Side-chain changes in a minibinder for a cyanobacterial acetyltransferase

The site on this ribosomal-protein-alanine acetyltransferase from Cyanophyceae mixes aromatic and aliphatic side chains with amides, histidines and charged groups. A binder has to cover the greasy surface while finding partners for the polar groups it shields from water. All structures and outcomes here are computed, and none is measured.

Target sequence: MANLPENYQLRLGKTSDRYLLINFLTRTYEEFFPEQKNLSHLADTVRQFFGLDTPLWIVEEQQKAIACLWMGSAVDQVTGDRYGHIFLIYVDPQHRRQGIASALIDRAKDWAKSRGQTRIGLQVFINNDNALNLYQNLGFQTRSLLMWKNI

Starting binder, 68 residues: SDEEKLKKFQEIMKEAAEKILSNPGADIDKIFRAALKLYKEYLKKIKDEENKKLLKEIFLFEMFGFLV

Predicted structure:
């Protein structure tokens, strides 16, 4: 289990933390889809779907939330098996490279195990080299590629 | 049957996600809201409580599973 530096505190998110999830999702969408002008669907989606079966973990420094993991169960289309799927990992840029993402991934493993699941999974954009390197070093393996061709 | 509805819903959600990923000009908010409306409609049609859980899981996987 990866050790979290002593100045960080990890906790399970509560319903009152919904605004943090919305904020972290918004920051992520702005980074990946900078041309989008309206992201209000994120708040409505979180209100609809965030709950006990989609846990949120929050990392704080001095009571300020600076990272999160949001996940739930999914079904592997190849095997039909359920597994733990990571919807979001976000770490504030000023706090990156401190082992925070690794600690959050350990929580994702523990949650999936507690539900009788033996795998966790995620999707990542192919041009996100830092995330790809992190996940490869943590033992993630590519399962599939989405490919297309202009015609 | 619930099984047929789940398969159809998943096909439609995959198509919505592909529009977001393959079209830089896509209006993501509009696509998400259409998907959410459809989720609510299918939720009313699904009879079994376990299949209602699968409907939610399909939505989240297809619509959020590409943002890590």
């Amino acid at each position: 289990m990866a050790n979290l530096p002593e100045n960080y505190q990890l906790r399970l998110g509560k319903t009152s933390d919904r605004y943090l999830l919305i904020n972290f999702l918004t920051r992520t969408y702005e980074e990946f889809f900078p041309e989008q002008k309206n992201l209000s669907h994120l708040a409505d989606t979180v209100r609809q779907f965030f709950g006990l079966d989609t846990p949120l973990w929050i990392v704080e420094e001095q009571q300020k939330a600076i990272a999160c993991l949001w996940m739930g169960s999914a079904v592997d289309q190849v095997t039909g098996d359920r597994y733990g799927h990571i919807f979001l990992i976000y770490v504030d840029p000023q706090h990156r490279r401190q082992g925070i993402a690794s600690a959050l991934i350990d929580r994702a493993k523990d949650w999936a195990k507690s539900r009788g699941q033996t795998r966790i999974g995620l999707q990542v954009f192919i041009n996100n080299d830092n995330a790809l390197n992190l996940y490869q070093n943590l033992g993630f393996q590519t399962r599939s590629l989405l490919m297309w061709k202009n015609i | 049957s619930d099984e047929e509805k789940l398969k159809k819903f998943q096909e439609i959600m995959k198509e919505a996600a592909e529009k977001i990923l393959s079209n830089p000009g896509a209006d993501i908010d509009k696509i998400f809201r259409a998907a959410l409306k459809l989720y609510k409609e299918y939720l009313k049609k699904i009879k079994d409580e376990e299949n209602k859980k699968l409907l939610k899981e399909i939505f989240l996987f297809e619509m959020f599973g590409f943002l890590v």

The binder has three helices and a short tail. In the starting model, its L36, Y39, F59 and L60 gather around target F49, while F64, L67 and V68 in the tail lie against largely hydrophobic surface. Binder R33 and E57 form salt bridges with target D44 and R82, respectively. Each round changes the best design so far, and residues belong to the binder unless marked as the target's.

Round 1 changes L to Y at position 54 and M to I at position 63. Scored against the target, the variant shows a predicted loss in affinity. Y54 rests on target V75, which leucine only grazed, and position 63 stays at the edge of target Y29. F64 loses contact with target F87, which may outweigh the new packing.

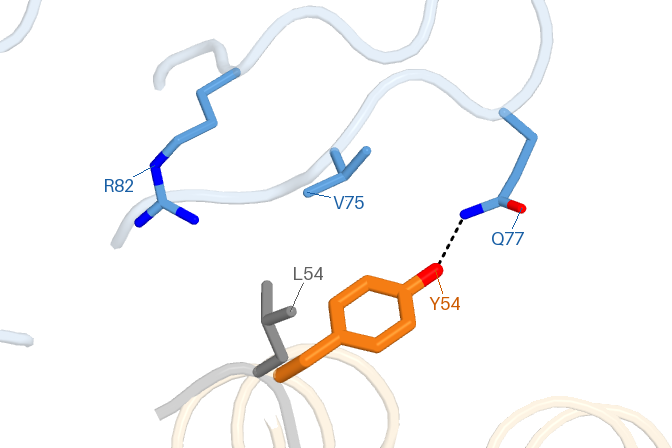
L to Y at position 54, with the old side chain gray, the new one orange, and target V75, Q77 and R82 blue. Dashes in these pictures mark polar contacts in a single prediction; only those that persist from model to model count as bonds in the text.

Round 2 brings L to E at position 21 and E to G at position 57. In their presence, modelled binding appears greatly diminished, and no reliable complex emerges. L21 covered target F125, and E57 paired with target R82. Putting charge against a ring, deleting a salt bridge and loosening a helix with glycine could each contribute.

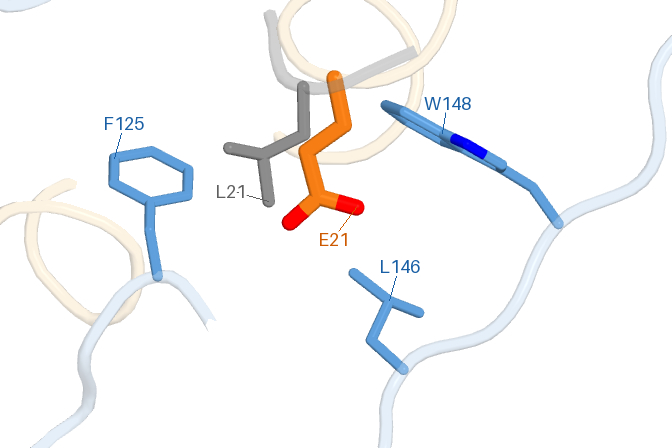
L to E at position 21, with target F125, L146 and W148.

In round 3, predicted affinity after L to K at position 21 and D to K at position 29 stands about level with that of the starting design. K21 lets go of target F125. K29 keeps a hydrogen bond to target S40 but lacks aspartate's bonds to target N38 and H41. New packing by F32 and F59 may compensate. Neither change is kept.

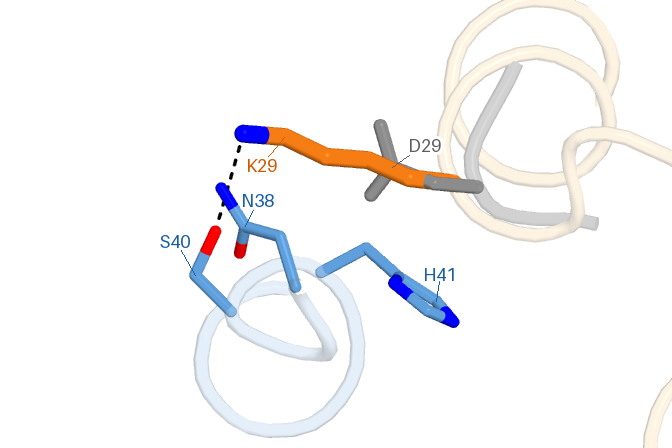
D to K at position 29, with target N38, S40 and H41.

Round 4 changes L to A at position 60 and V to I at position 68. Next to the starting design, this variant is predicted to bind far worse, and its placement is uncertain. Alanine probably cannot reach target F49 and F87 as leucine did, while isoleucine may crowd the space valine occupied among target I86, F87, L122 and Y135.

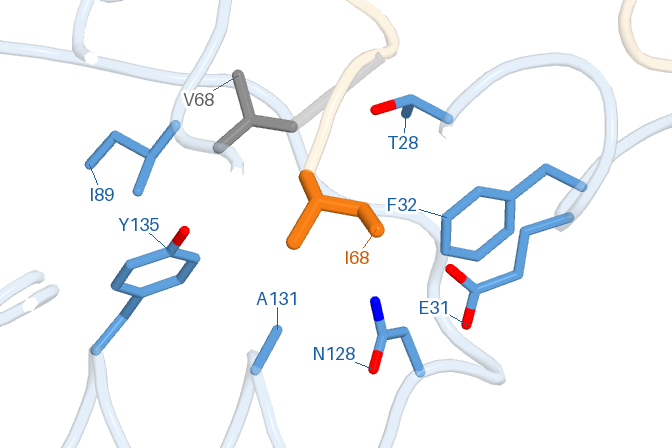
V to I at position 68, with target residues including I89, N128 and Y135.

Round 5, with L to D at position 36 and L to I at position 60, gives a computed loss in affinity. I60 still meets target F49 and F87. D36 trades contact with target F49 for a hydrogen bond to target Q48, which may not repay the cost of placing a carboxylate beside a hydrophobic patch.

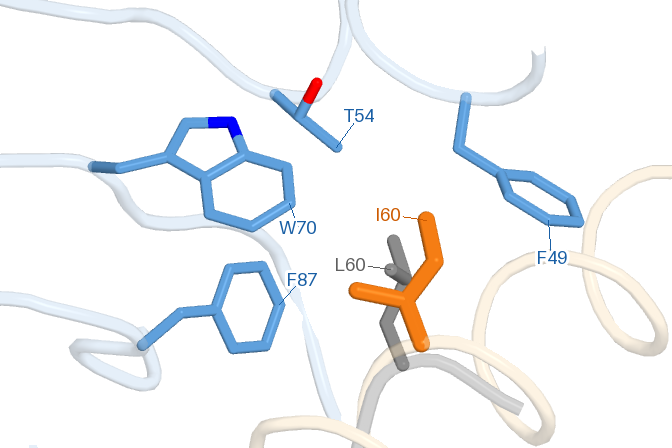
L to I at position 60, with target F49, T54, W70 and F87.

Round 6 introduces F to L at position 59 and L to M at position 60. With both present, predicted binding appears sharply diminished. Both residues retain target F49, and M60 also reaches target W70, but F64 loses target F87, as in round 1. The contacts do not explain so large a drop.

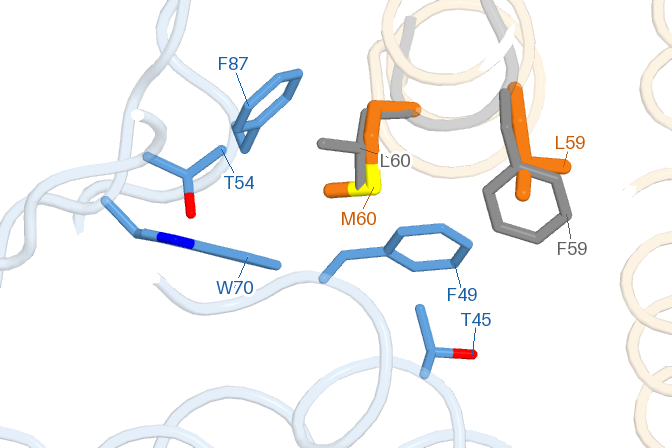
L to M at position 60 and F to L at position 59, with target T45, F49, W70 and F87.

In round 7, computed affinity after Y to H at position 39 and G to L at position 65 stands far below that of the starting design. The model finds no dependable binding arrangement. Y39 lay against target Q48 and F49, which histidine may cover less well. G65 sat close to target H85 and Q123, where leucine may not fit.

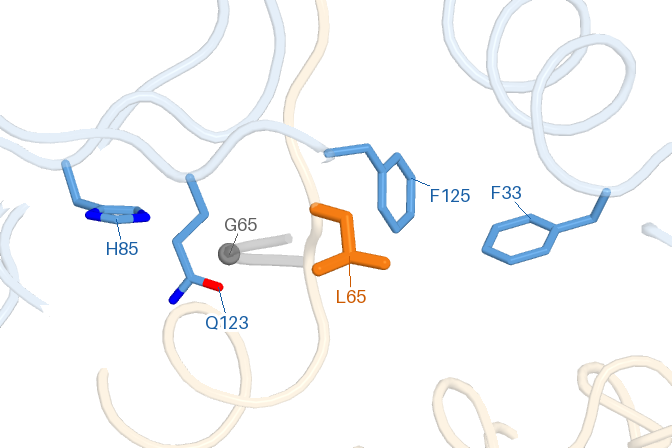
G to L at position 65, laid onto the earlier design's pose, with target F33, H85, Q123 and F125.

Round 8 changes A to T at position 26 and Y to K at position 39. Compared with the starting design, the variant is expected to bind far worse, and it cannot be placed reliably. Branched threonine could distort the loop whose backbone bonds to target Q36, and lysine removes an aromatic neighbour of target F49.

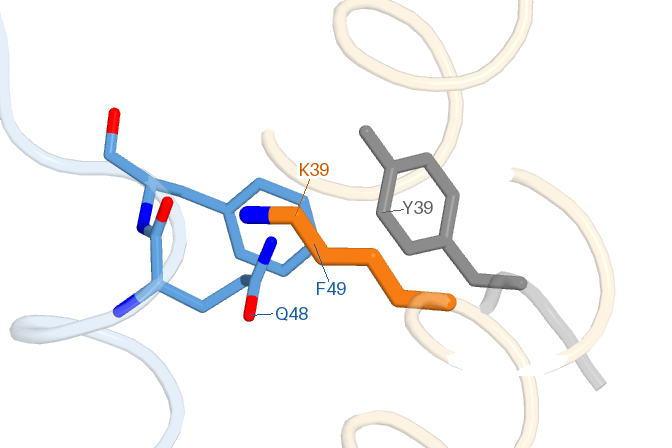
Y to K at position 39, laid onto the earlier design's pose, with target Q48 and F49.

Round 9, with K to R at position 14 and A to K at position 16, yields a predicted gain in affinity. K14 had a hydrogen bond to target Q77, yet neither new residue in the first helix touches the target consistently. The contacts leave the gain unexplained. Both changes carry forward into the best design so far.

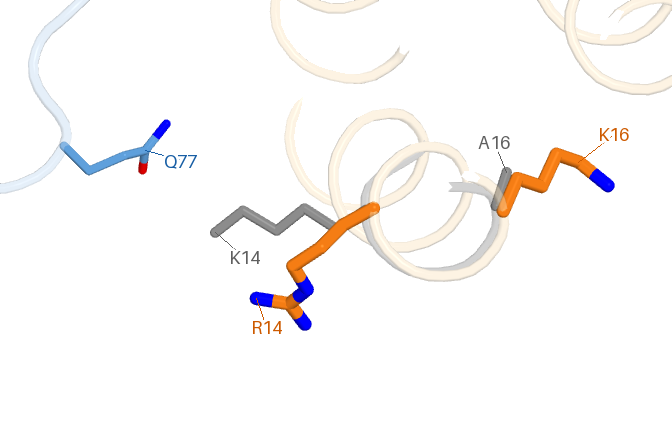
K to R at position 14 and A to K at position 16, with target Q77.

Round 10 brings Q to R at position 10 and F to Y at position 61. In their presence, modelled binding appears essentially unaffected. R10 lies along target Q77 and hydrogen bonds to it, where glutamine hardly reached. Y61 meets target H85 as phenylalanine did. The added bond brings no net benefit in this pairing, and neither change is kept.

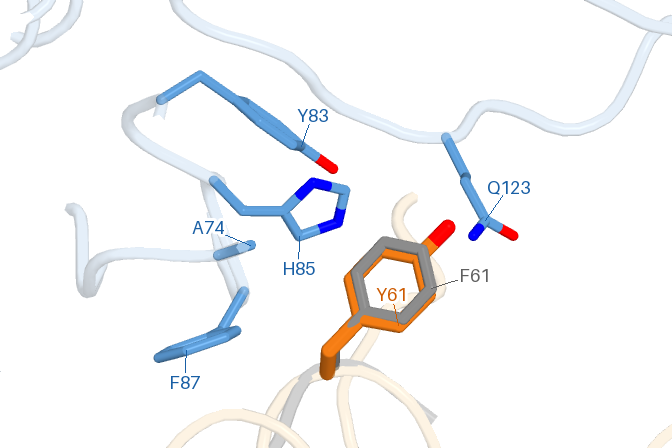
F to Y at position 61, with target Y83, H85, F87 and Q123.

In round 11, predicted affinity after K to D at position 40 and E to K at position 57 falls far below that of the best design so far. No trustworthy complex results. K40 only skimmed target Q48, whereas E57 paired with target R82, so repulsion between K57 and that arginine is a plausible cause, though not an isolated one.

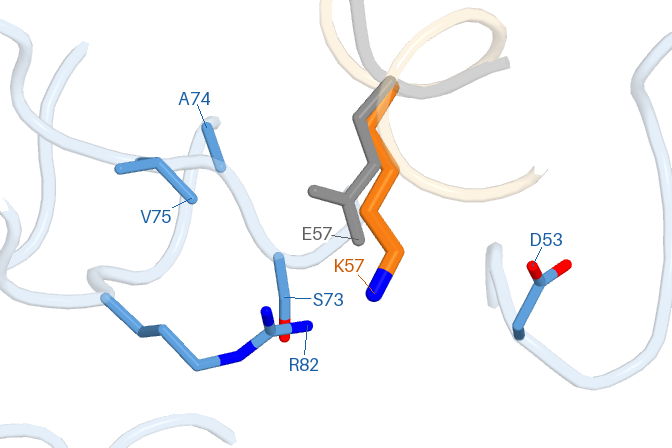
E to K at position 57, with target D53, S73, V75 and R82.

Round 12 changes I to V at position 20 and I to W at position 28. Next to the best design so far, the variant is predicted to bind about equally well. The shorter V20 loses target F33, while W28 keeps target F33 and Q36 and adds target Y29. These effects may cancel, and the pair is set aside.

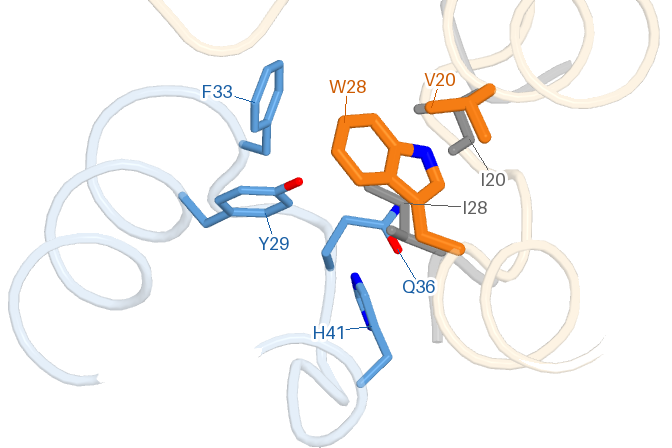
I to W at position 28 and I to V at position 20, with target Y29, F33, Q36 and H41.

Round 13, with S to T at position 22 and L to Q at position 60, shows a computed gain in affinity. T22 settles against target W148, presumably through its extra methyl group. Q60, although polar, is long enough to retain target F49 and F87. Nearby contacts shift: F32 gains target T45, F64 trades target L25 for target F49, and the G65 backbone bonds to target H85. Meanwhile Y39 leaves target Q48, and K56 loses its bond to the backbone of target F49. Either change could be responsible, and both carry forward.

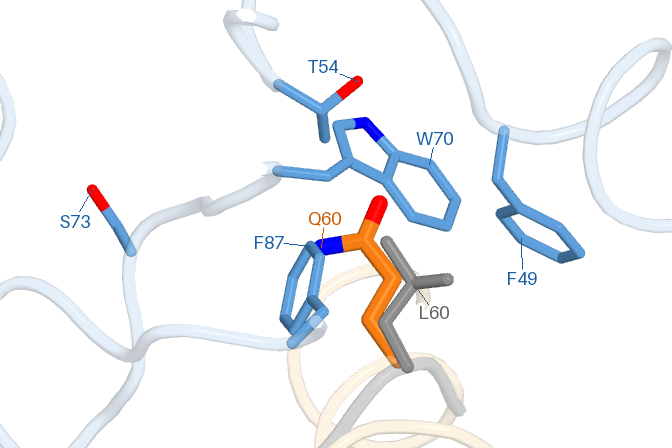
L to Q at position 60, with target F49, W70, S73 and F87.

Round 14 introduces R to N at position 33 and Q to L at position 60. With these in place, predicted binding appears diminished. The short N33 loses arginine's salt bridge to target D44 and hydrogen bond to target S40. The nearby shifts of round 13 also reverse, suggesting that they follow position 60. Either loss may matter, so R33 and Q60 stay.

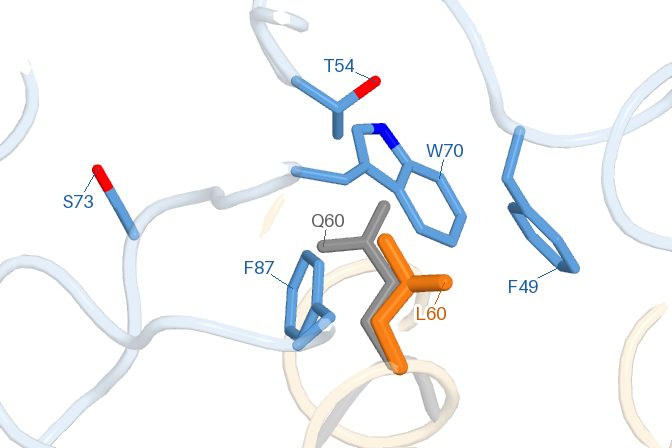
Q to L at position 60, with target F49, W70, S73 and F87.

In round 15, modelled affinity after Y to Q at position 39 and E to L at position 62 stands far below that of the best design so far. The binder's position is unresolved. Y39 rested on target F49, while E62 only brushed target Q77. Every replacement of Y39 has now accompanied a large drop, which suggests its ring matters, although each came with another change.

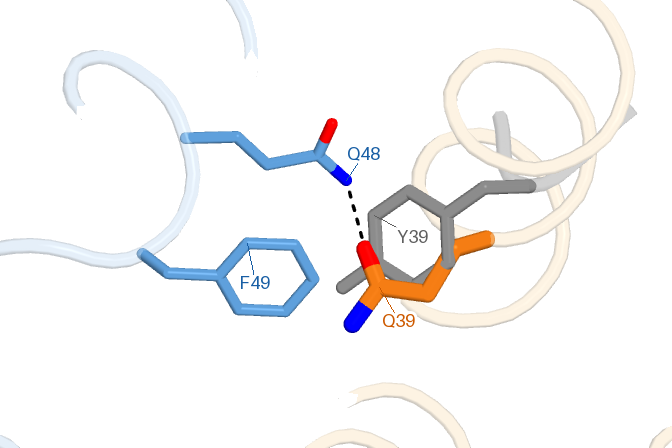
Y to Q at position 39, with target Q48 and F49.

Round 16 changes T to S at position 22 and D to A at position 29. Beside the best design so far, this variant is expected to bind about as well. S22 maintains contact with target W148, so the methyl group seems dispensable. A29 sits against target N38 and H41 without aspartate's hydrogen bonds, hinting, like round 3, that those bonds add little. Neither change is kept.

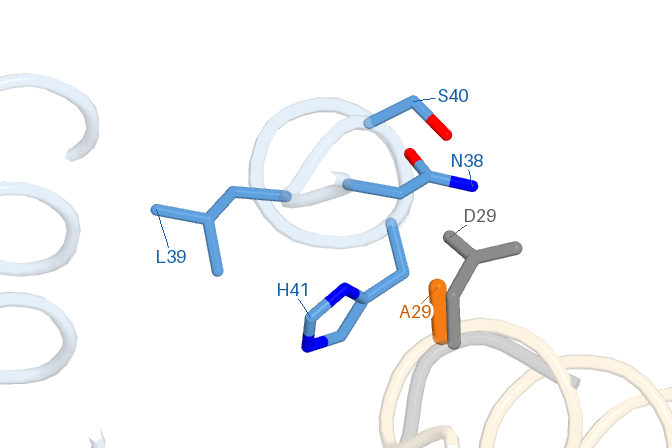
D to A at position 29, with target N38, L39, S40 and H41.

Round 17, with Q to R at position 10 and R to Y at position 33, gives a predicted gain in affinity. R10 again bonds to target Q77. Y33 lies against target H41 and D44 and replaces the salt bridge with a hydrogen bond, so reach and packing may matter more here than charge. Elsewhere, E18 meets target L146, and L67 forms a backbone hydrogen bond with target I89. Round 10 showed no gain with R10, which points toward Y33 without isolating it. Both changes are kept.

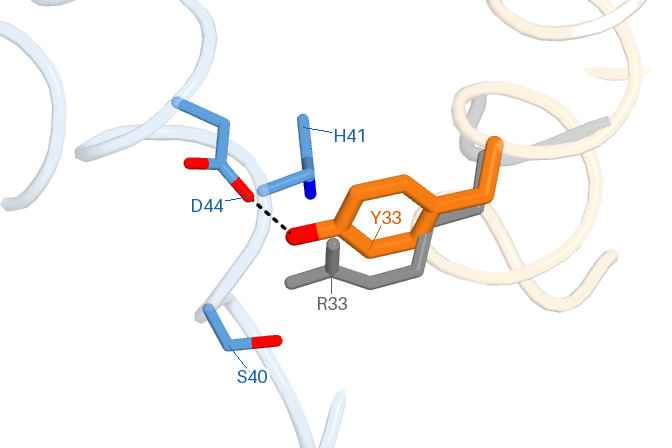
R to Y at position 33, with target S40, H41 and D44.

The round 17 design is the best overall. It differs from the start by R10, R14, K16, T22, Y33 and Q60, and it is predicted to bind far better, with a confidently modelled interface.

Final binder: SDEEKLKKFREIMREKAEKILTNPGADIDKIFYAALKLYKEYLKKIKDEENKKLLKEIFQFEMFGFLV

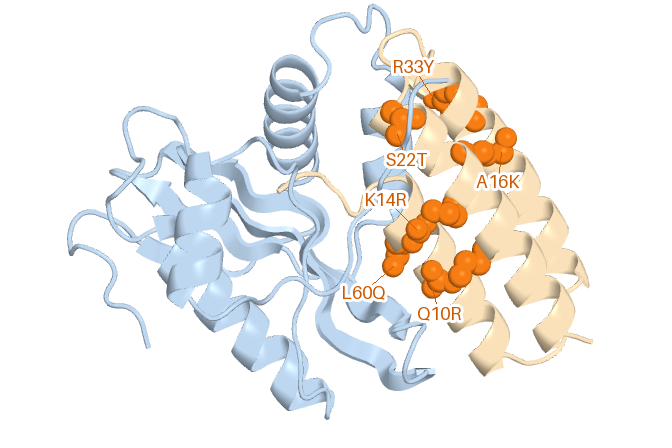
The final complex, with the target pale blue, the binder pale orange, and side chains that differ from the start as orange spheres.

The predictions favor a binder that keeps target F49 and F87 well covered, with a hydrophobic residue at position 36, tyrosine at 39 and phenylalanine at 59. Position 60 appears to suit glutamine or leucine, whereas alanine, isoleucine and methionine each occur in poorer variants. In the tail, F64, L67 and V68 supply hydrophobic packing, and the backbones of G65 and L67 bond to target strand residues.

Among the polar contacts, the predictions favor glutamate at 57 facing target R82, a side chain at 33 long enough to reach target H41 and D44, such as tyrosine, and possibly arginine at 10 beside target Q77. R14 and K16 are favored as a pair for no visible reason, while position 29 seems tolerant. The models argue against acidic residues at 21 or 36, bulk at 65, and replacing Y39 or E57. Because all changes came in pairs, each preference at a single position remains an inference.